Engineer: The target is a DUF4288 domain-containing protein from Pseudomonadota: MSGRYLLWAEVQQWKAKRTTMSNSWCYLLTRYGEEKGKPTRDEISAAIKELYEENLPGMTEGDYEEHGAGSLRYGYDDGPMYVLEITRHGTARLEEWADQDYEIELCPVKEAEALSQEKAALLWEHLAAGEIEAVRLYFQMP

The starting nanobody, numbered sequentially along its chain, is: DVQLQASGGGSVQAGGSLRLSCVASQNVSGFKVLGWYRQVPGSQRERVALIHRRLIIYAGSVEGRFTISRDNAKNSIYLQMNNLKPEDSAVYYCRAFEGPNYWGQGTQVTVSS

This is the structural model for those sequences.
Amino acid sequence: MSGRYLLWAEVQQWKAKRTTMSNSWCYLLTRYGEEKGKPTRDEISAAIKELYEENLPGMTEGDYEEHGAGSLRYGYDDGPMYVLEITRHGTARLEEWADQDYEIELCPVKEAEALSQEKAALLWEHLAAGEIEAVRLYFQMP
Amino acid sequence: DVQLQASGGGSVQAGGSLRLSCVASQNVSGFKVLGWYRQVPGSQRERVALIHRRLIIYAGSVEGRFTISRDNAKNSIYLQMNNLKPEDSAVYYCRAFEGPNYWGQGTQVTVSS
């Protein structure tokens, strides 16, 4: 386990700060390094399609492995952020941070395997809408 | 324990370029965060650029002008700074994070008009 777990008092202060946060942001980073702010459903679907449907001419297995994942980040200006990485192999990693500089993990990273293309897109759609509880439930349902 | 040695700062006229280097005392290729931060006296340290897994994130004020990179064989992290502006003057610190944070000692960048 990396990072530091919060003490109970720090958790209460963190919760209180969340109730006063006003602005959220969302960024999608595609497997090929394009960043899209506040991505649309279509942009999310296209980015997931790129991960699952590797059909570009001239690309080798090594090329796809070098560009093997995309990430969606959702967060608040002075609050927590959530990072959901999805790989070409259907592996998902959910990170929850109390800050935007990766200093304090809110909990251990959650991982899942064998995501279908449809489920992967759905998870990014949920996160882009700020629906973190829906995303968390997936990682609780092995 | 990881020690970071930052270098490459200096004085340059606006529009110029500098390349910062940060050498780690051990392999940092698997670390959760590698990054560059800067601070002017009297202000909070601010993020300039970082690498987290496959994500590379830049401050808006430097995007398109600065490039973070790494050379895993040399345990080194770089910041290429182009088209420098007086507002970029600061002490630049490299960061490596694997649970504990490790910080370089800083290297001064001074950009004159």

Analyst: All structures and binding outcomes here come from computation, not measurement.

Engineer: The first round puts leucine in place of the binder's Val33, which rests against target Tyr102 from CDR1. Is the interaction likely to be reinforced?

Analyst: No, likely badly undermined. No reliable pose emerges, perhaps because leucine is too bulky here.

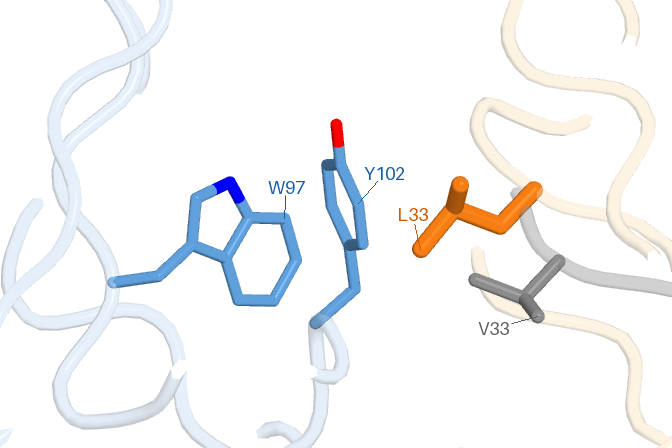
Leucine in place of Val33 near target Trp97 and Tyr102, with the old side chain gray, the new orange and target residues blue. Throughout, dashed lines are the polar contacts of just the one model drawn; the description keeps to bonds found in a majority of the models.

Engineer: Rate arginine in place of Lys32, tyrosine in place of CDR2's Arg54 and glutamate in place of CDR3's Phe97. On the target, Lys32 pairs with Glu105, Arg54 meets Ala69 and Glu85, and Phe97 contacts Trp97 and Tyr102.

Analyst: Harmful, most likely. Arg32 keeps its salt bridge, Tyr54 touches target Glu85 without one, and Glu97 only grazes target Tyr102. Either loss could be responsible.

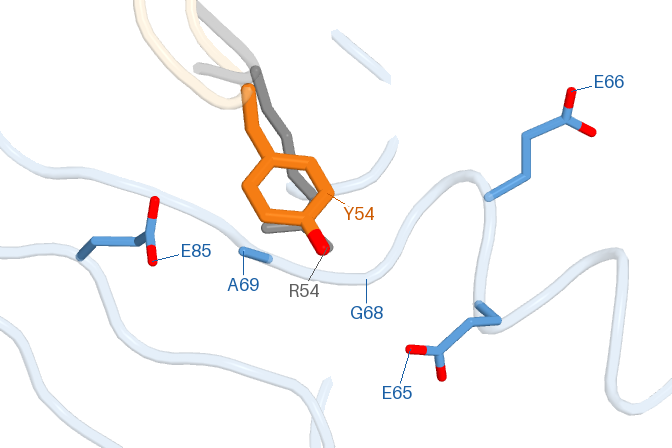
Tyrosine in place of Arg54, with target Ala69 and Glu85.

Engineer: Is leucine in place of Ile56, lysine in place of Arg95 and methionine in place of Phe97 an improvement? Ile56 brushes target Leu29, and Arg95 hydrogen-bonds to the backbone of target Asp101 and Tyr102.

Analyst: No, a predicted regression. Leu56 makes no lasting contact, Lys95 loses those hydrogen bonds, and Met97 keeps only target Trp97. Weaker anchoring around target Tyr102 may explain it.

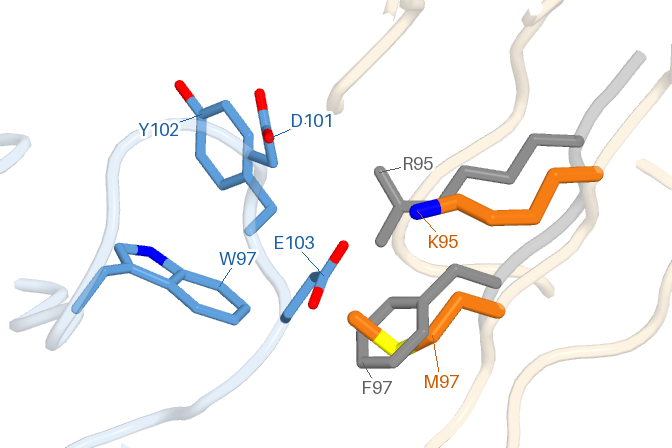
Methionine in place of Phe97 and lysine in place of Arg95, with target Trp97, Asp101 and Tyr102.

Engineer: What is the expected effect of threonine in place of Arg54, tyrosine in place of Arg95 and asparagine in place of Gly99, which skims target Gly3?

Analyst: Expected to diminish binding greatly, with no dependable pose. Removing both arginines from an acidic surface is a plausible cause, but the edits are not separated.

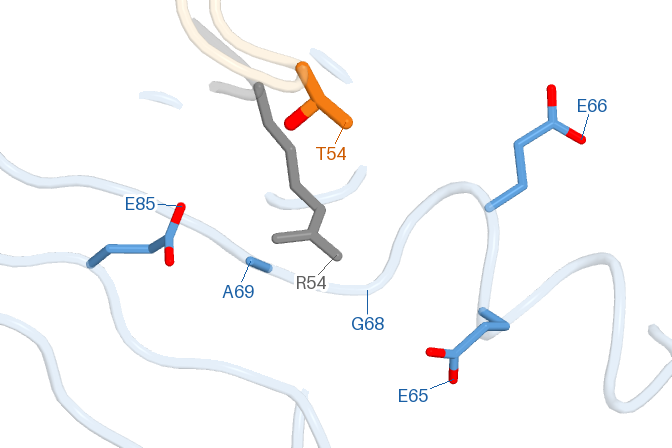
Threonine in place of Arg54, overlaid on the earlier pose near target Ala69 and Glu85.

Engineer: CDR2's Leu55 lies against target Leu29, Ser71 and Arg73. With phenylalanine in its place, would the binder lose grip?

Analyst: No, its predicted grip tightens, making this the working design. The pose shifts, and Phe55 covers target Leu29, Ala69, Gly70 and Ser71, where small residues probably accommodate a flat ring. The binder's framework Tyr37 also reaches target Asp101 and Glu103.

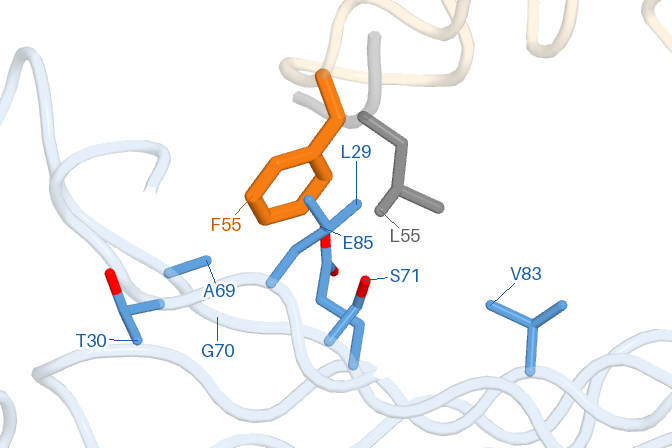
Phenylalanine in place of Leu55, with target Leu29, Ala69, Gly70 and Ser71.

Engineer: Are lysine in place of Leu50 and tyrosine in place of Arg53 likely to reinforce the interaction? Leu50 touches target Tyr102, and Arg53 pairs with target Glu85 near target Arg93.

Analyst: No, likely severely undermined, leaving no trustworthy pose. Putting charge into a hydrophobic contact or removing a salt bridge could each be costly.

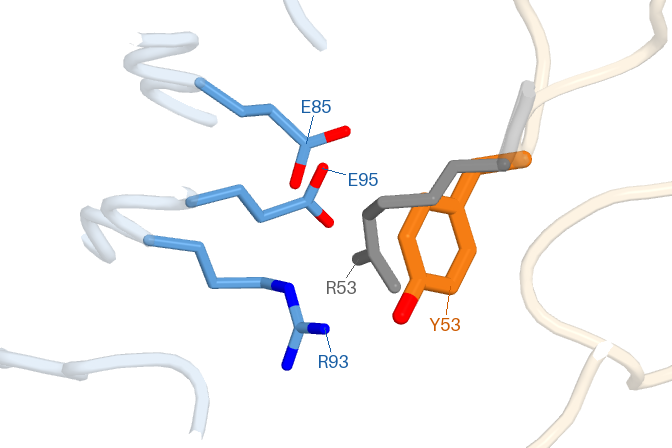
Tyrosine in place of Arg53, overlaid on the earlier pose near target Glu85, Arg93 and Glu95.

Engineer: Rate histidine in place of Lys32 with lysine in place of Arg53. Lys32 currently touches target Trp97 and pairs with target Glu105.

Analyst: Very harmful, most likely, and the pose is uncertain. Histidine is mostly uncharged, so it may forfeit a salt bridge this arrangement needs.

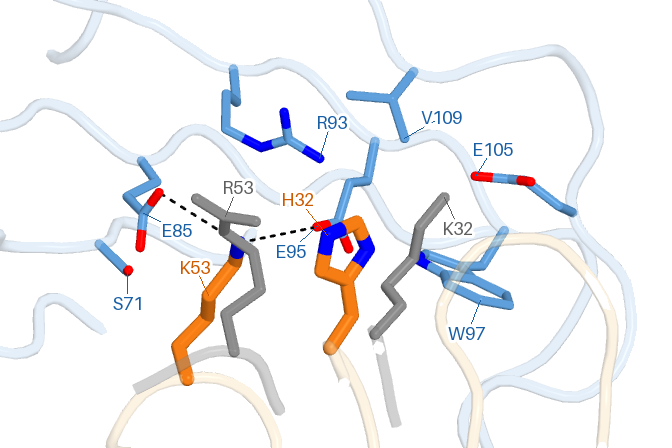
Lysine in place of Arg53 and histidine in place of Lys32, with target Glu85, Arg93 and Glu105.

Engineer: Val33 now contacts target Trp97 and Tyr102. Is serine in its place an improvement?

Analyst: No, a large predicted regression, without a convincing pose. Since larger leucine and smaller, polar serine both fare poorly, the site seems to need a compact hydrophobic group.

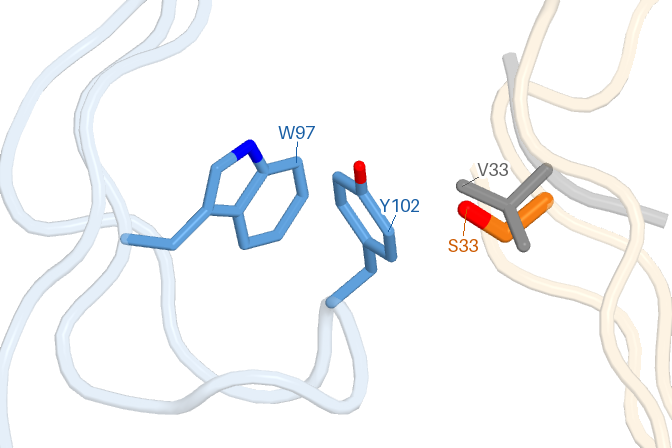
Serine in place of Val33, with target Trp97 and Tyr102.

Engineer: What should I expect from serine in place of Gly30 and arginine in place of CDR2's Ile57? Gly30 has no stable target contact, and Ile57 leans on target Tyr102.

Analyst: Essentially no effect on predicted binding, so neither is kept. Ser30 stays uninvolved and Arg57 grazes target Gln100. In a shifted pose, the binder's His52 gains hydrogen bonds to target Arg73 while its Tyr37 loses contacts, possibly an even trade.

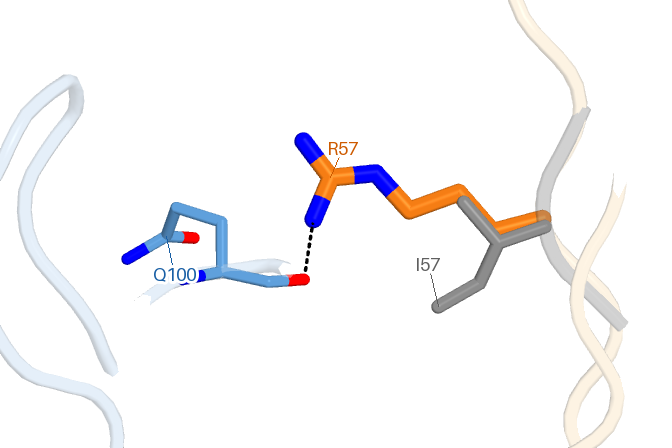
Arginine in place of Ile57 near target Gln100, with the old binder overlaid on the new pose.

Engineer: Would arginine in place of Phe55, taking the ring off target Leu29 and its neighbors, cost grip?

Analyst: Yes, the modelled grip loosens. Arg55 forms a salt bridge with target Glu35 but sits beside target Arg73. Repulsion and lost ring packing probably outweigh the gain.

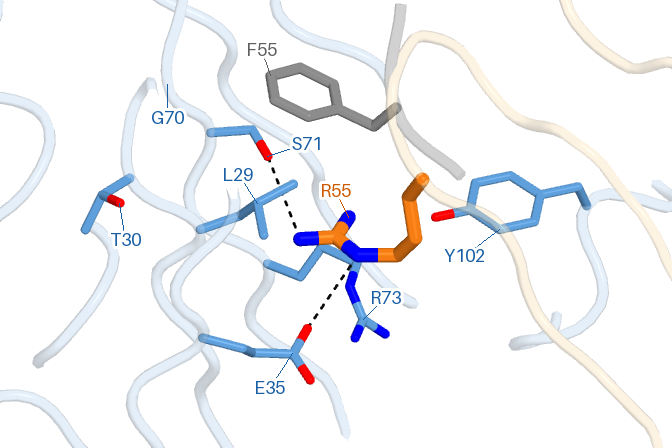
Arginine in place of Phe55, with target Leu29, Glu35 and Arg73.

Engineer: Are serine in place of Gly30, histidine in place of Arg54 and lysine in place of Phe97 likely to reinforce the interaction? Arg54 now touches target Ala69, and Phe97 touches target Trp97 and Glu105.

Analyst: No, likely left about as is, and none is kept. Ser30 and His54 make little or no contact. Lys97 lies along target Tyr102 and hydrogen-bonds to the backbone of target Glu103, perhaps compensating for the ring.

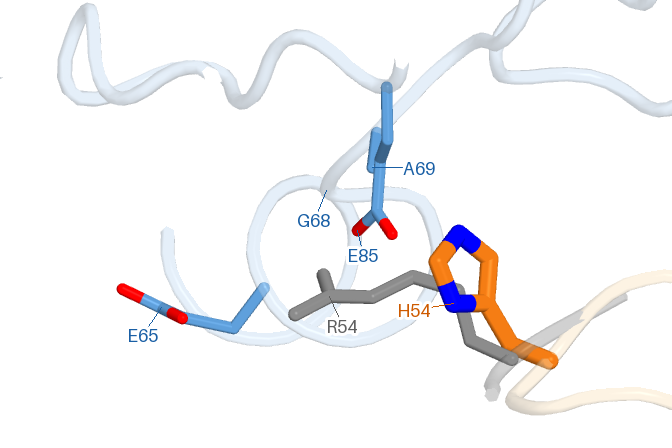
Histidine in place of Arg54, with target Ala69 and Glu85.

Engineer: Rate threonine in place of Leu34, arginine in place of Ile57 and lysine in place of Phe97. Leu34 has no regular target contact, while the others touch the target's aromatic patch.

Analyst: Strongly beneficial, most likely, and this becomes the working design. The pose shifts: Arg57 meets target Trp25 and hydrogen-bonds to target Gln100, Lys97 rests on target Tyr102, and the binder's Lys32 disengages. Thr34 makes no steady contact. Arg57 and Lys97 brought no gain in their earlier combinations, so the edits may cooperate, but the contacts do not show how.

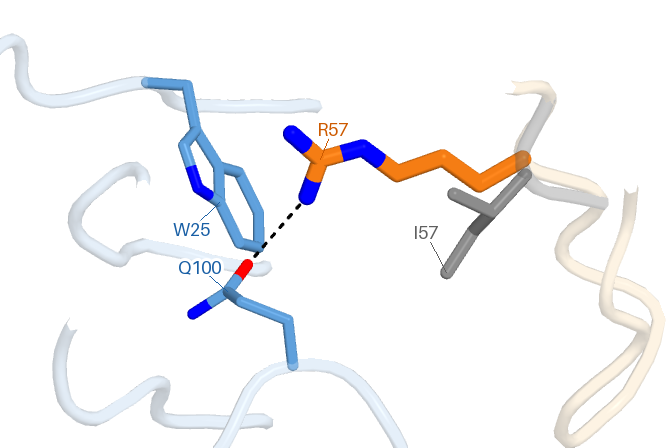
Arginine in place of Ile57 near target Trp25 and Gln100, with the old binder overlaid on the new pose.

Engineer: On this background, is histidine in place of Lys32 with lysine in place of Arg53 an improvement? Lys32 has no steady partner, and Arg53 pairs with target Glu85 and Glu95.

Analyst: Yes, a predicted improvement, and the new working design. Lys53 keeps those salt bridges and His32 stays clear, so these contacts do not explain the gain. The pair may be tolerated now because position 32 has no salt bridge to lose.

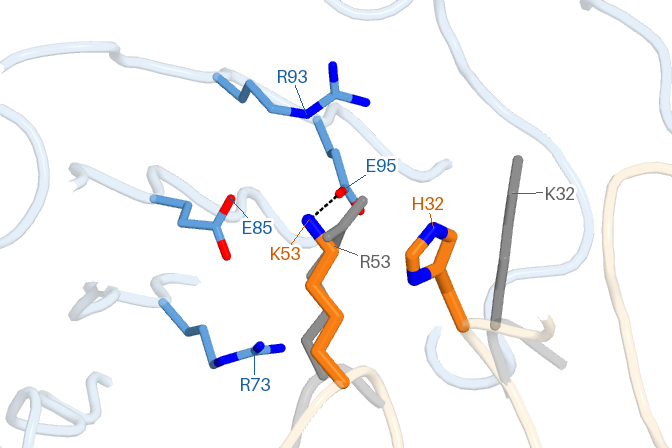
Lysine in place of Arg53 and histidine in place of Lys32, with target Glu85, Arg93 and Glu95.

Engineer: In this design Arg57 lies against target Tyr27 and pairs with target Glu35. What is the expected effect of threonine in its place?

Analyst: Expected to diminish binding sharply. Thr57 hydrogen-bonds to target Arg73 instead, and the binder's His52 loses its bonds to that residue. Threonine presumably lacks the reach and charge for target Glu35.

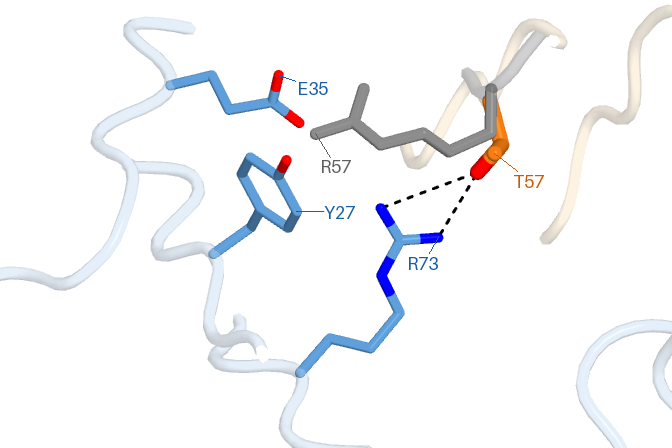
Threonine in place of Arg57, with target Tyr27, Glu35 and Arg73.

Engineer: Would restoring isoleucine in place of Arg57 cost grip?

Analyst: Yes, the predicted grip loosens greatly. Ile57 settles against target Arg73, and the salt bridge and the binder's His52 bonds to that arginine vanish again. Neither polar nor hydrophobic character alone seems to replace a long cation.

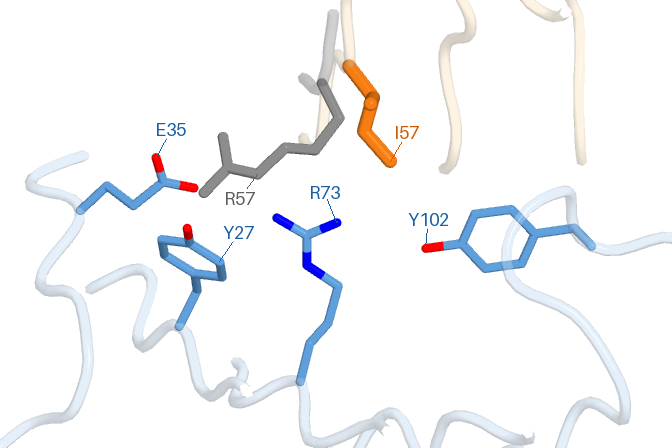
Isoleucine in place of Arg57, with target Tyr27, Glu35 and Arg73.

Engineer: Are phenylalanine in place of Arg95 and aspartate in place of Lys97 likely to reinforce the interaction? Arg95 holds the target's Asp101–Tyr102 backbone and pairs with its Glu103, while Lys97 contacts target Trp97 and Tyr102.

Analyst: No, likely heavily undermined, with no credible pose. Removing positive charges and adding a negative one probably suits this acidic loop poorly.

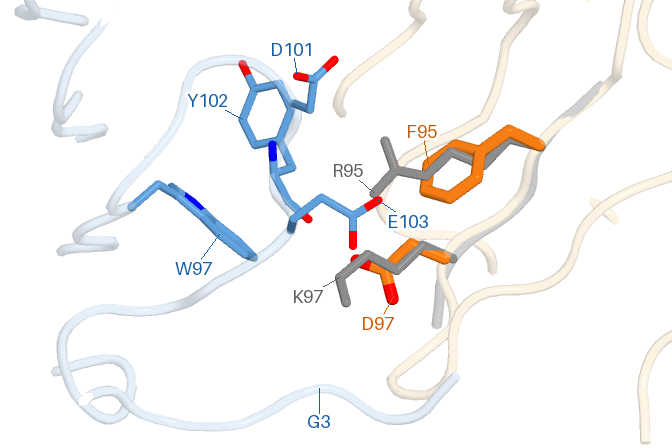
Aspartate in place of Lys97 and phenylalanine in place of Arg95, overlaid on the earlier pose near target Asp101, Tyr102 and Glu103.

Engineer: Which design comes out best overall?

Analyst: The one carrying His32, Thr34, Lys53, Phe55, Arg57 and Lys97, predicted to bind far better than the start, with a confidently modelled interface: DVQLQASGGGSVQAGGSLRLSCVASQNVSGFHVTGWYRQVPGSQRERVALIHKRFIRYAGSVEGRFTISRDNAKNSIYLQMNNLKPEDSAVYYCRAKEGPNYWGQGTQVTVSS

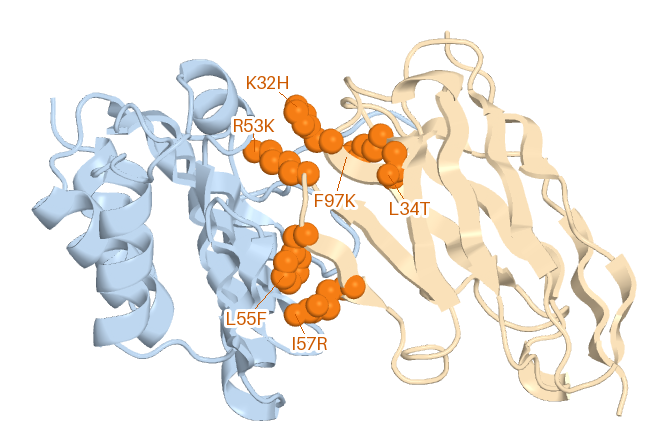
The final complex, with the target pale blue, the binder pale orange and side chains that differ from the start as orange spheres.

Engineer: What does this target want from a binder?

Analyst: The predictions favor surrounding target Tyr102 with the binder's compact Val33, hydrophobic Leu50, His52 and the long chain of Lys97. The binder's Tyr37, Arg47, Arg95 and Asn101 supply polar contacts to the target's Gln100–Glu103 loop.

On the target's strands, they favor binder Lys53 facing Glu85 and Glu95, an aromatic ring at binder position 55 against Tyr27 and Arg73, and binder Arg57 reaching Glu35. The binder's His52 hydrogen-bonds to target Arg73 and Glu95, and its Arg54 to the target's backbone.

They disfavor leucine or serine at binder position 33, arginine at 55 and short, neutral side chains at 57. Replacing Arg95 or putting an acid at 97 also looks unfavorable, though both appear only alongside other edits. Context matters too, since the same pair of edits can lower predicted binding in one background and raise it in another.